Client: What is the target, and where is the site?

Consultant: It is a DUF2958 domain-containing protein from a Cryomorphaceae bacterium, possibly just one domain. The site spans strands, loops and a helical stretch.

Client: Here is the target: MKLLTPELQQRFDEVGDQAEKPDPLVIAKFFDPVGSAIWYATRYNPDNNQCYGYITVKGYNDWGYFSMKALQNIKRPLAMSIKRDLSFREKPMSEAVPALKPQIRETQLQRARKETEKEHEPER

And the starting nanobody, numbered sequentially: QVQLQESGGGLVQPGGSLRLSCAASGTDFLTFIAGWYRQAPGKERELVASIVLRRNTKYAESVEGRFTISRDNVKNTLYLQMNSLKPEDTAMYYCRDYLTDSWGQGTQVTVSS

Structure prediction before any mutation:
């Protein structure tokens, strides 16, 4: 299965950079069909063929970069490969991974405080 | 299928260094997410360090700045460079491939005068 299709790459381009968003839109979900690993992709950089998102697997759950070439080339038993969840619909990370809601809420609060501080600063 | 084998453990004095290796046989199982765990007698196994691909690393607070996780995808080998070793680092060290949830048999590290 081709993971990074032209249509998916176009969708990443349309959404653009989400680095400043505390609750970014999850555009695609990839998974190991014979294991527990899931990749929630929020952005893609064509210059280095990397996504950024959230990675879940037994004993490891964290944000990170992952190479689409590396993901495409992972080989699993019975000639299985990593799959894209074609039933997945775009949604905020807090909905895709409910366990992240407390962390995302704290980041949202910190951002709101910084925006209030900026509103009281003179423009330059 | 996948077999993980640790090596490089031993007896070392406080302040010394060791380099642990974990070789995988059969397939390229250490290419995505891998890690080192340790277990001292009577304690639960704890995460020491993990790596995603080549650069996305995470460390236990107790080892940060002293230990470095790395890997060689050509040799399909995971490494743990352990510097400034302390008696508290004494444990059986295990490597893990997260994708397959596979563990090695362990290598003993003993830090003692």
């Amino acid at each position: 299965m081709k993971l990074l299709t032209p249509e998916l790459q176009q969708r990443f381009d349309e959404v653009g950079d989400q680095a400043e968003k505390p609750d970014p839109l999850v555009i695609a979900k990839f998974f190991d069909p014979v294991g527990s690993a899931i990749w929630y992709a929020t952005r893609y950089n064509p210059d280095n063929n990397q996504c950024y998102g959230y990675i879940t697997v037994k004993g490891y759950n964290d944000w990170g970069y992952f190479s689409m070439k590396a993901l495409q080339n992972i080989k699993r038993p019975l000639a299985m490969s990593i799959k894209r969840d074609l039933s997945f619909r775009e949604k905020p990370m807090s909905e895709a991974v409910p366990a992240l809601k407390p962390q995302i809420r704290e980041t949202q609060l910190q951002r709101a405080r910084k925006e209030t501080e900026k509103e009281h600063e003179p423009e330059r | 299928q996948v077999q993980l084998q640790e090596s490089g453990g031993g007896l070392v004095q406080p302040g010394g260094s060791l380099r642990l290796s974990c070789a995988a046989s059969g397939t390229d199982f250490l290419t995505f997410i891998a890690g080192w765990y340790r277990q001292a007698p009577g304690k639960e196994r704890e995460l020491v360090a993990s790596i995603v691909l080549r650069r996305n690393t995470k460390y236990a607070e107790s080892v940060e700045g002293r230990f470095t996780i790395s890997r060689d995808n050509v040799k399909n080998t995971l490494y743990l460079q352990m510097n400034s070793l302390k008696p508290e680092d004494t444990a059986m060290y295990y490597c893990r491939d997260y994708l397959t949830d596979s563990w090695g048999q362990g290598t003993q590290v003993t830090v003692s005068s």

Consultant: Every structure and outcome here is a computer prediction, not a measurement.

Client: Take isoleucine 33 to leucine, arginine 96 to histidine and tyrosine 98 to lysine. Ile33 touches target Tyr60, Arg96 hydrogen-bonds to target Lys58's backbone, and Tyr98 meets target Val57, Gly59 and Tyr60. Does this mutant bind less well than the start?

Consultant: Yes, far less well in the prediction, with no reliable pose. The substitutions share the blame.

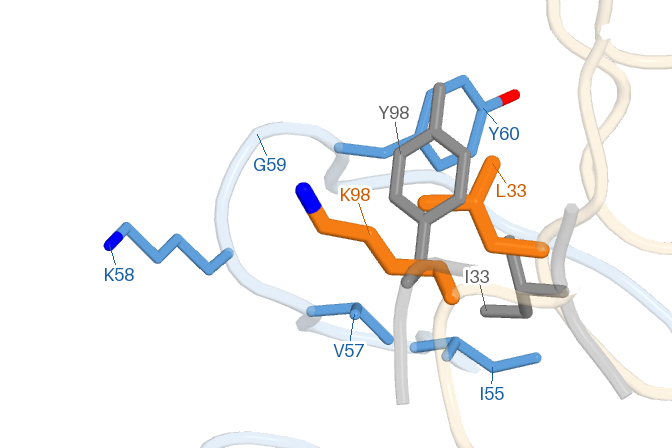
Tyrosine 98 to lysine and isoleucine 33 to leucine near target Val57 and Tyr60, with old side chains gray, new ones orange and target residues blue. These views use one predicted model apiece and draw its polar contacts as dashes; the text goes by what most predictions agree on, which may be fewer bonds.

Client: Does arginine 96 to lysine alone, at that backbone bond, help or hurt?

Consultant: It is a predicted liability, leaving the pose uncertain. The charge is unchanged, so arginine's reach or hydrogen-bonding geometry probably matters.

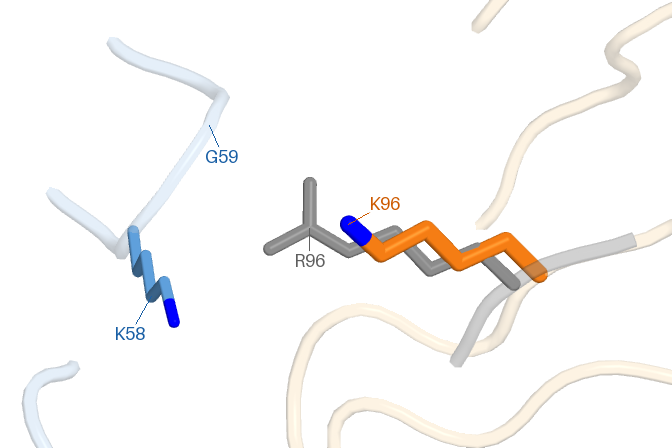
Arginine 96 to lysine near target Lys58 and Gly59.

Client: Would isoleucine 33 to asparagine, valine 52 to leucine and tyrosine 98 to leucine, all at contacts with target Tyr60, be a step backward?

Consultant: Yes, predicted binding worsens greatly. No dependable pose emerges to show why.

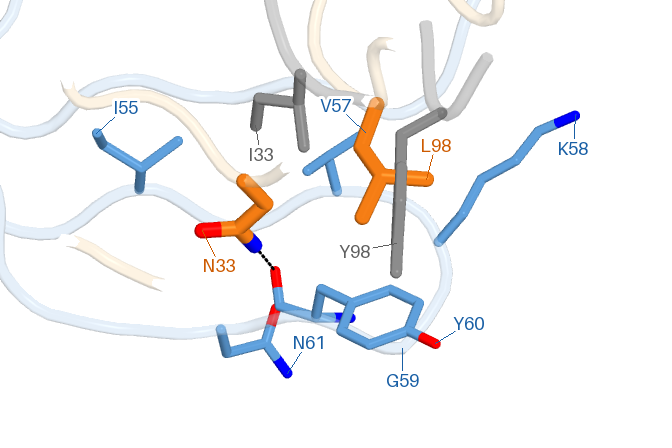
Tyrosine 98 to leucine and isoleucine 33 to asparagine near target Val57 and Tyr60.

Client: Does isoleucine 33 to phenylalanine, in CDR1 against target Tyr60, weaken binding?

Consultant: Yes, as modelled, and the placement becomes doubtful. The ring may be too bulky here.

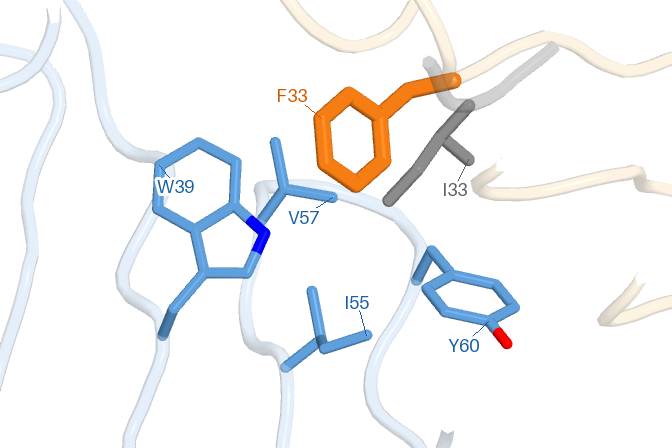
Isoleucine 33 to phenylalanine near target Val57 and Tyr60.

Client: Consider serine 50 to isoleucine, leucine 53 to serine and leucine 99 to tyrosine. Ser50 touches target Tyr60, Leu53 target Phe66 and Ser67, and Leu99 target Asp32, Ile74 and Arg76. Improvement or liability?

Consultant: A large predicted liability. Without a trustworthy pose, the cause stays open.

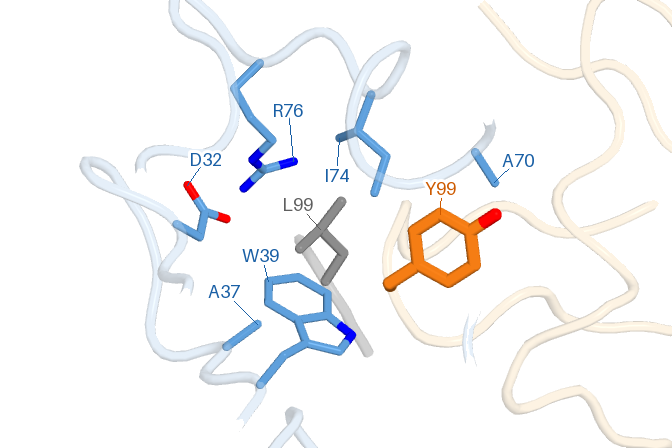
Leucine 99 to tyrosine near target Asp32, Ile74 and Arg76.

Client: Would aspartate 28 to threonine, valine 52 to phenylalanine and tyrosine 98 to isoleucine set us back? Asp28 has no lasting contact, Val52 touches target Tyr60, and Tyr98 target Val57, Gly59 and Tyr60.

Consultant: No, it is a large predicted step forward, and becomes the best design so far. The pose shifts: Thr28 meets target Asn73 and Ile74, Phe52 covers target Ile55, Val57 and Tyr60 through Asp62, and Ile98's backbone hydrogen-bonds to target Lys58. Binder Arg96 and Asp101 lose their bonds to that lysine. The ring's broad coverage may outweigh this, though no substitution is isolated.

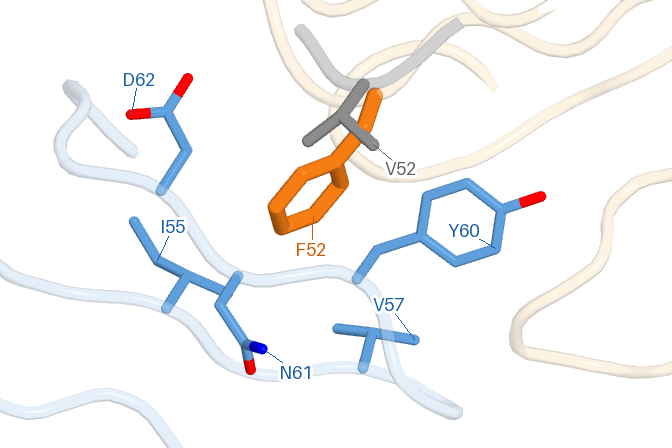
Valine 52 to phenylalanine near target Ile55, Val57 and Tyr60, with the old binder laid onto the new pose.

Client: From there, take threonine 27 to aspartate, phenylalanine 52 to leucine and asparagine 56 to histidine. Thr27 grazes target Asn73, Phe52 covers that patch, and Asn56 hydrogen-bonds to target Asp62. Is binding weaker?

Consultant: Yes, far weaker by prediction. His56 keeps the bond, but Asp27 makes no lasting contact and Leu52 reaches only target Tyr60 and Asn61. Lost hydrophobic coverage plausibly contributes.

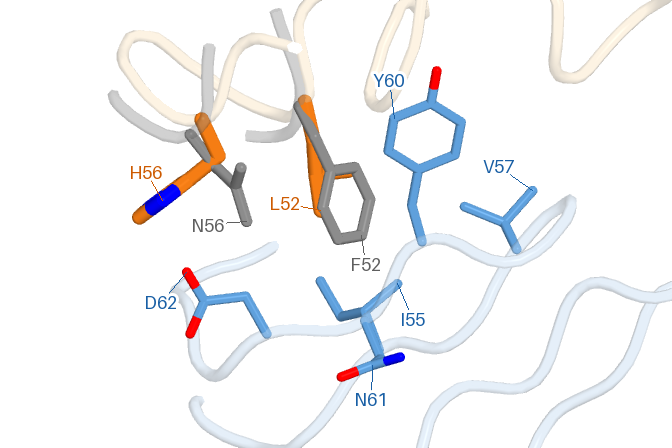
Phenylalanine 52 to leucine and asparagine 56 to histidine near target Tyr60 and Asp62.

Client: Ser50, in CDR2, now hydrogen-bonds to target Tyr60. Does serine 50 to leucine help or hurt?

Consultant: It hurts predicted binding badly, and no convincing pose remains. Leucine lacks the hydroxyl and probably crowds the tyrosine.

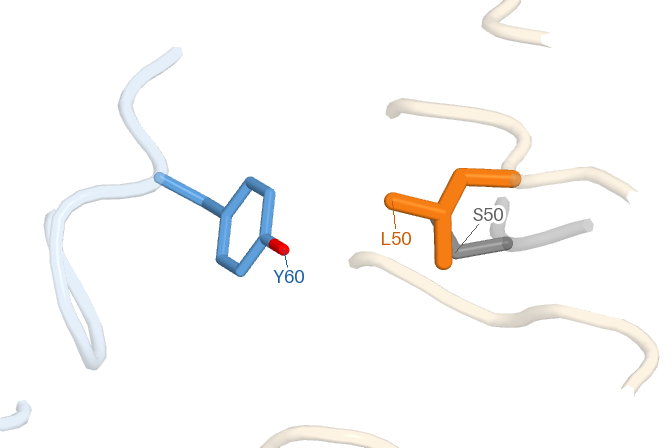
Serine 50 to leucine beside target Tyr60.

Client: Would phenylalanine 52 to tryptophan, arginine 96 to glutamine and aspartate 101 to glutamine be a step backward? Phe52 covers its patch, Arg96 sits near target Lys58's like charge, and Asp101 has no stable contact.

Consultant: Yes, a large one in the model, with the pose unresolved. Tryptophan may be oversized, but the glutamines could equally be responsible.

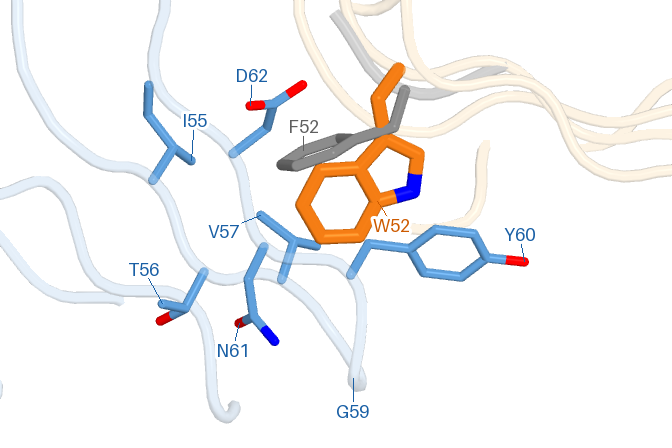
Phenylalanine 52 to tryptophan near target Ile55, Val57 and Tyr60, with the mutant laid onto the earlier pose.

Client: In CDR3, Leu99 touches target Trp39, and its backbone bonds to target Arg76. Does leucine 99 to glutamine weaken binding?

Consultant: Yes, severely in the prediction, leaving no reliable pose. A polar amide probably suits this greasy surface poorly.

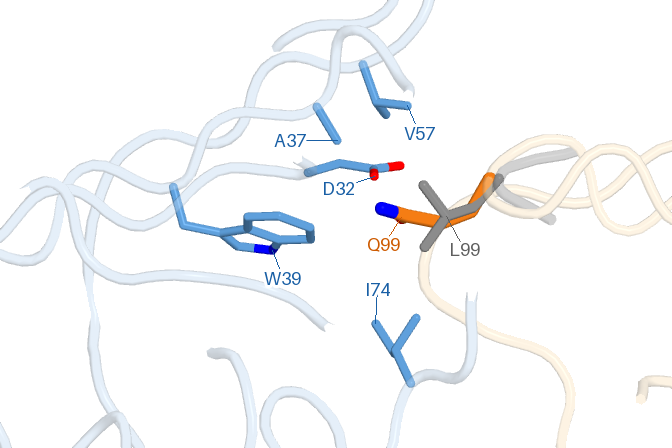
Leucine 99 to glutamine near target Ala37, Trp39 and Val57.

Client: Do phenylalanine 29 to serine, threonine 31 to glutamine and arginine 54 to glutamate help or hurt? None of the old residues has a steady contact.

Consultant: They improve predicted binding, giving the best design so far. Gln31 brushes target Ser67 and Ala70, Glu54 brushes target Tyr65, and Ser29 makes no steady contact. Binder Phe32 gains target Ala70, but such modest changes don't clearly explain the improvement.

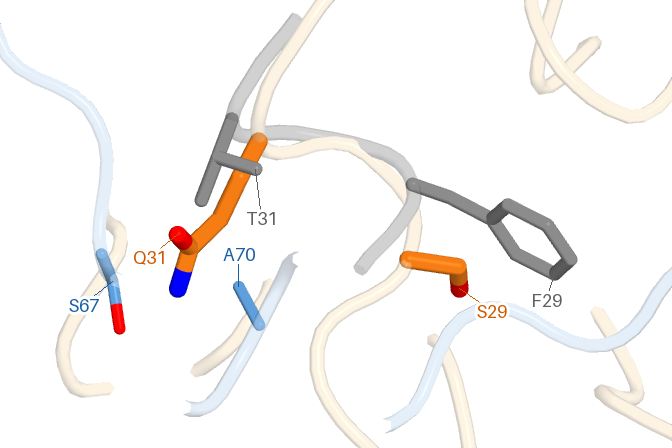
Threonine 31 to glutamine and phenylalanine 29 to serine, with target Ser67 and Ala70.

Client: Phe32 rests against target Trp39, Ala70, Leu71 and Ile74. Would phenylalanine 32 to isoleucine be a setback?

Consultant: No, the prediction roughly stands still, so Phe32 stays. Ile32 keeps only target Trp39, while binder Ser29 picks up target Ile74 and binder Leu99 target Ala37, perhaps compensating.

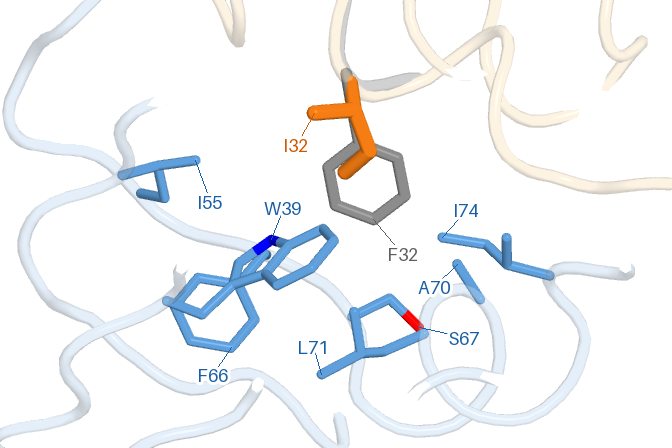
Phenylalanine 32 to isoleucine near target Trp39, Leu71 and Ile74.

Client: Take phenylalanine 52 to alanine, leucine 53 to glycine and threonine 100 to isoleucine. Phe52 and Leu53 share target Ile55 and Asp62, and Thr100 skims target Ile74 through Arg76. Does this bind less well?

Consultant: Yes, far less well as computed, with no settled pose. Stripping CDR2's hydrophobic side chains is a likely contributor.

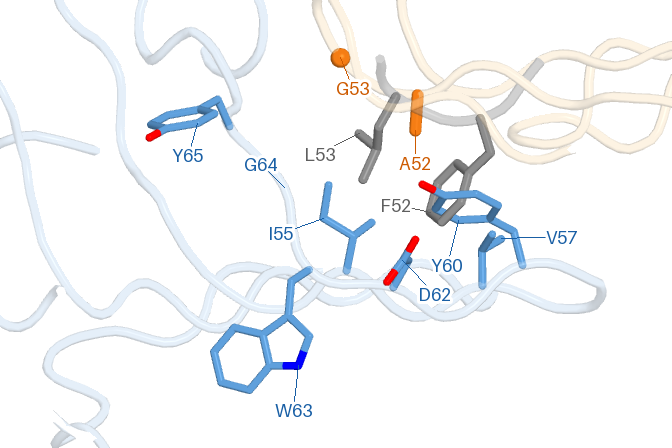
Phenylalanine 52 to alanine and leucine 53 to glycine near target Ile55 and Asp62.

Client: Are threonine 27 to phenylalanine, phenylalanine 32 to arginine and glutamate 54 to methionine a gain or a liability? Thr27 grazes target Asn73, Phe32 lies by target Trp39, and Glu54 grazes target Tyr65.

Consultant: A heavy predicted liability, with no credible pose. Burying arginine's charge among hydrophobic residues is one possible cause.

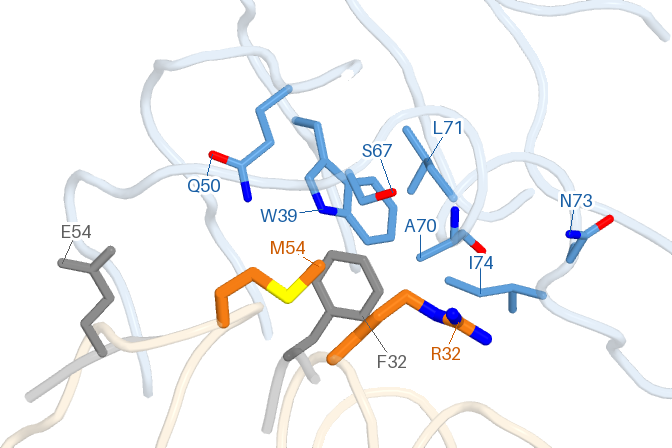
Phenylalanine 32 to arginine and glutamate 54 to methionine, with target Trp39, Leu71 and Ile74.

Client: Would leucine 53 to phenylalanine, against target Ile55 and Asp62, be a step backward?

Consultant: Yes, predicted binding worsens sharply. The ring meets target Trp39 and Phe66 instead, while binder Phe32 loses target Leu71 and binder Ile98 loses its backbone bond. The bulk seems to unsettle the wider interface.

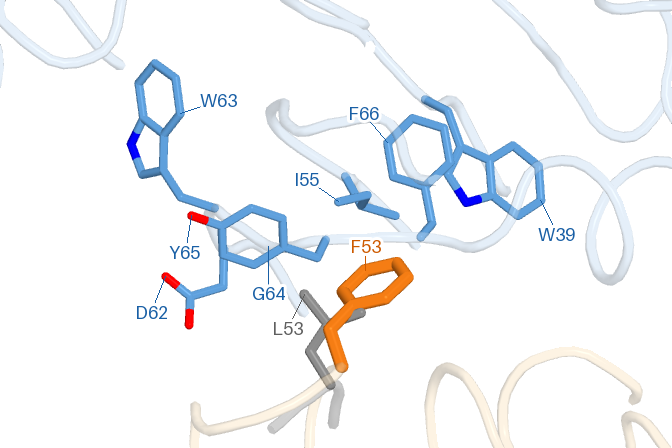
Leucine 53 to phenylalanine near target Trp39, Ile55 and Phe66.

Client: Ile33 touches target Val57 and Tyr60. Does isoleucine 33 to alanine weaken binding?

Consultant: No, it is predicted to bind better, making it the best design so far. Ala33 keeps only Val57, but binder Ile98 now nestles against target Lys58 and Tyr60, and binder Thr28 hydrogen-bonds to target Ala70's backbone. A smaller residue probably lets its neighbors settle closer.

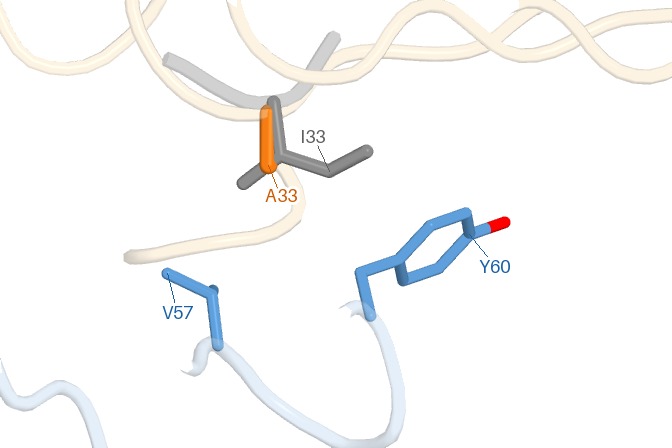
Isoleucine 33 to alanine beside target Val57 and Tyr60.

Client: Do glycine 26 to glutamine, threonine 28 to phenylalanine and phenylalanine 52 to glutamine help or hurt? Gly26 skims target Lys75, Thr28 bonds to the target backbone at Ala70 and Ile74, and Phe52 covers its patch.

Consultant: They hurt greatly in the prediction. Gln26 has no lasting contact, Phe28 merely grazes target Lys75, and Gln52 only hydrogen-bonds to target Tyr60. That bond probably cannot replace the lost packing and backbone bonds.

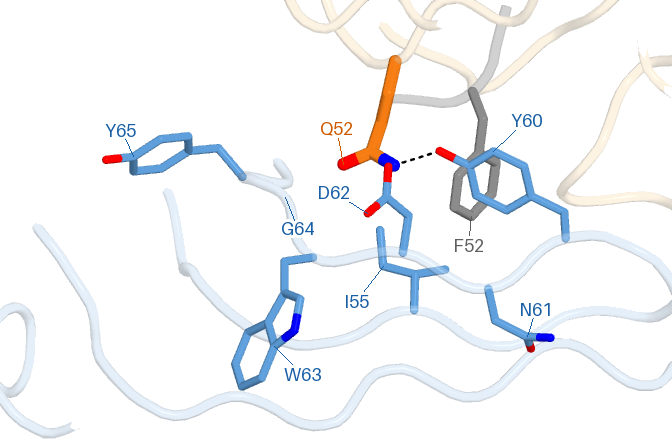
Phenylalanine 52 to glutamine near target Ile55, Tyr60 and Asp62.

Client: Which design is best overall?

Consultant: The one carrying Thr28, Ser29, Gln31, Ala33, Phe52, Glu54 and Ile98, with a confidently modelled interface and far better predicted binding than the start: QVQLQESGGGLVQPGGSLRLSCAASGTTSLQFAAGWYRQAPGKERELVASIFLERNTKYAESVEGRFTISRDNVKNTLYLQMNSLKPEDTAMYYCRDILTDSWGQGTQVTVSS

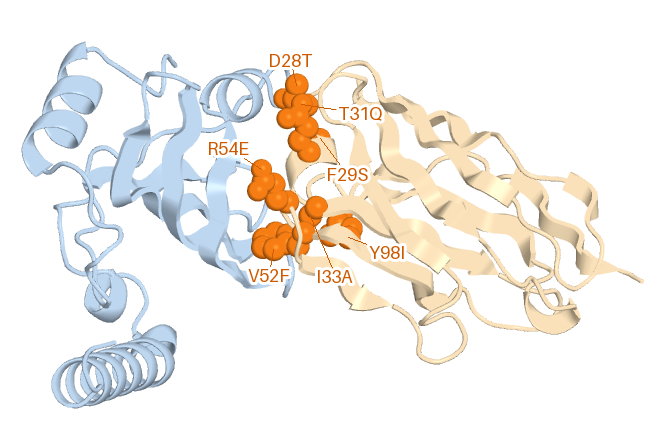
The final complex, target pale blue and binder pale orange, with side chains changed from the start as orange spheres.

Client: What does this target want from a binder?

Consultant: The predictions favor hydrophobic side chains of fitting size: Phe52 and Leu53 around target Ile55, phenylalanine or isoleucine at binder position 32 and Leu99 by target Trp39, and Ile98 beside target Tyr60, with small Ala33 leaving room. Binder Thr28, Ser50 and Asn56 supply hydrogen bonds, and binder Asp101 again pairs with target Lys58. The predictions disfavor extra bulk at binder positions 33, 50 and 53, glutamine at 99 and, in the starting pose, lysine at 96. Every replacement of Phe52 also fares badly, though always alongside other substitutions.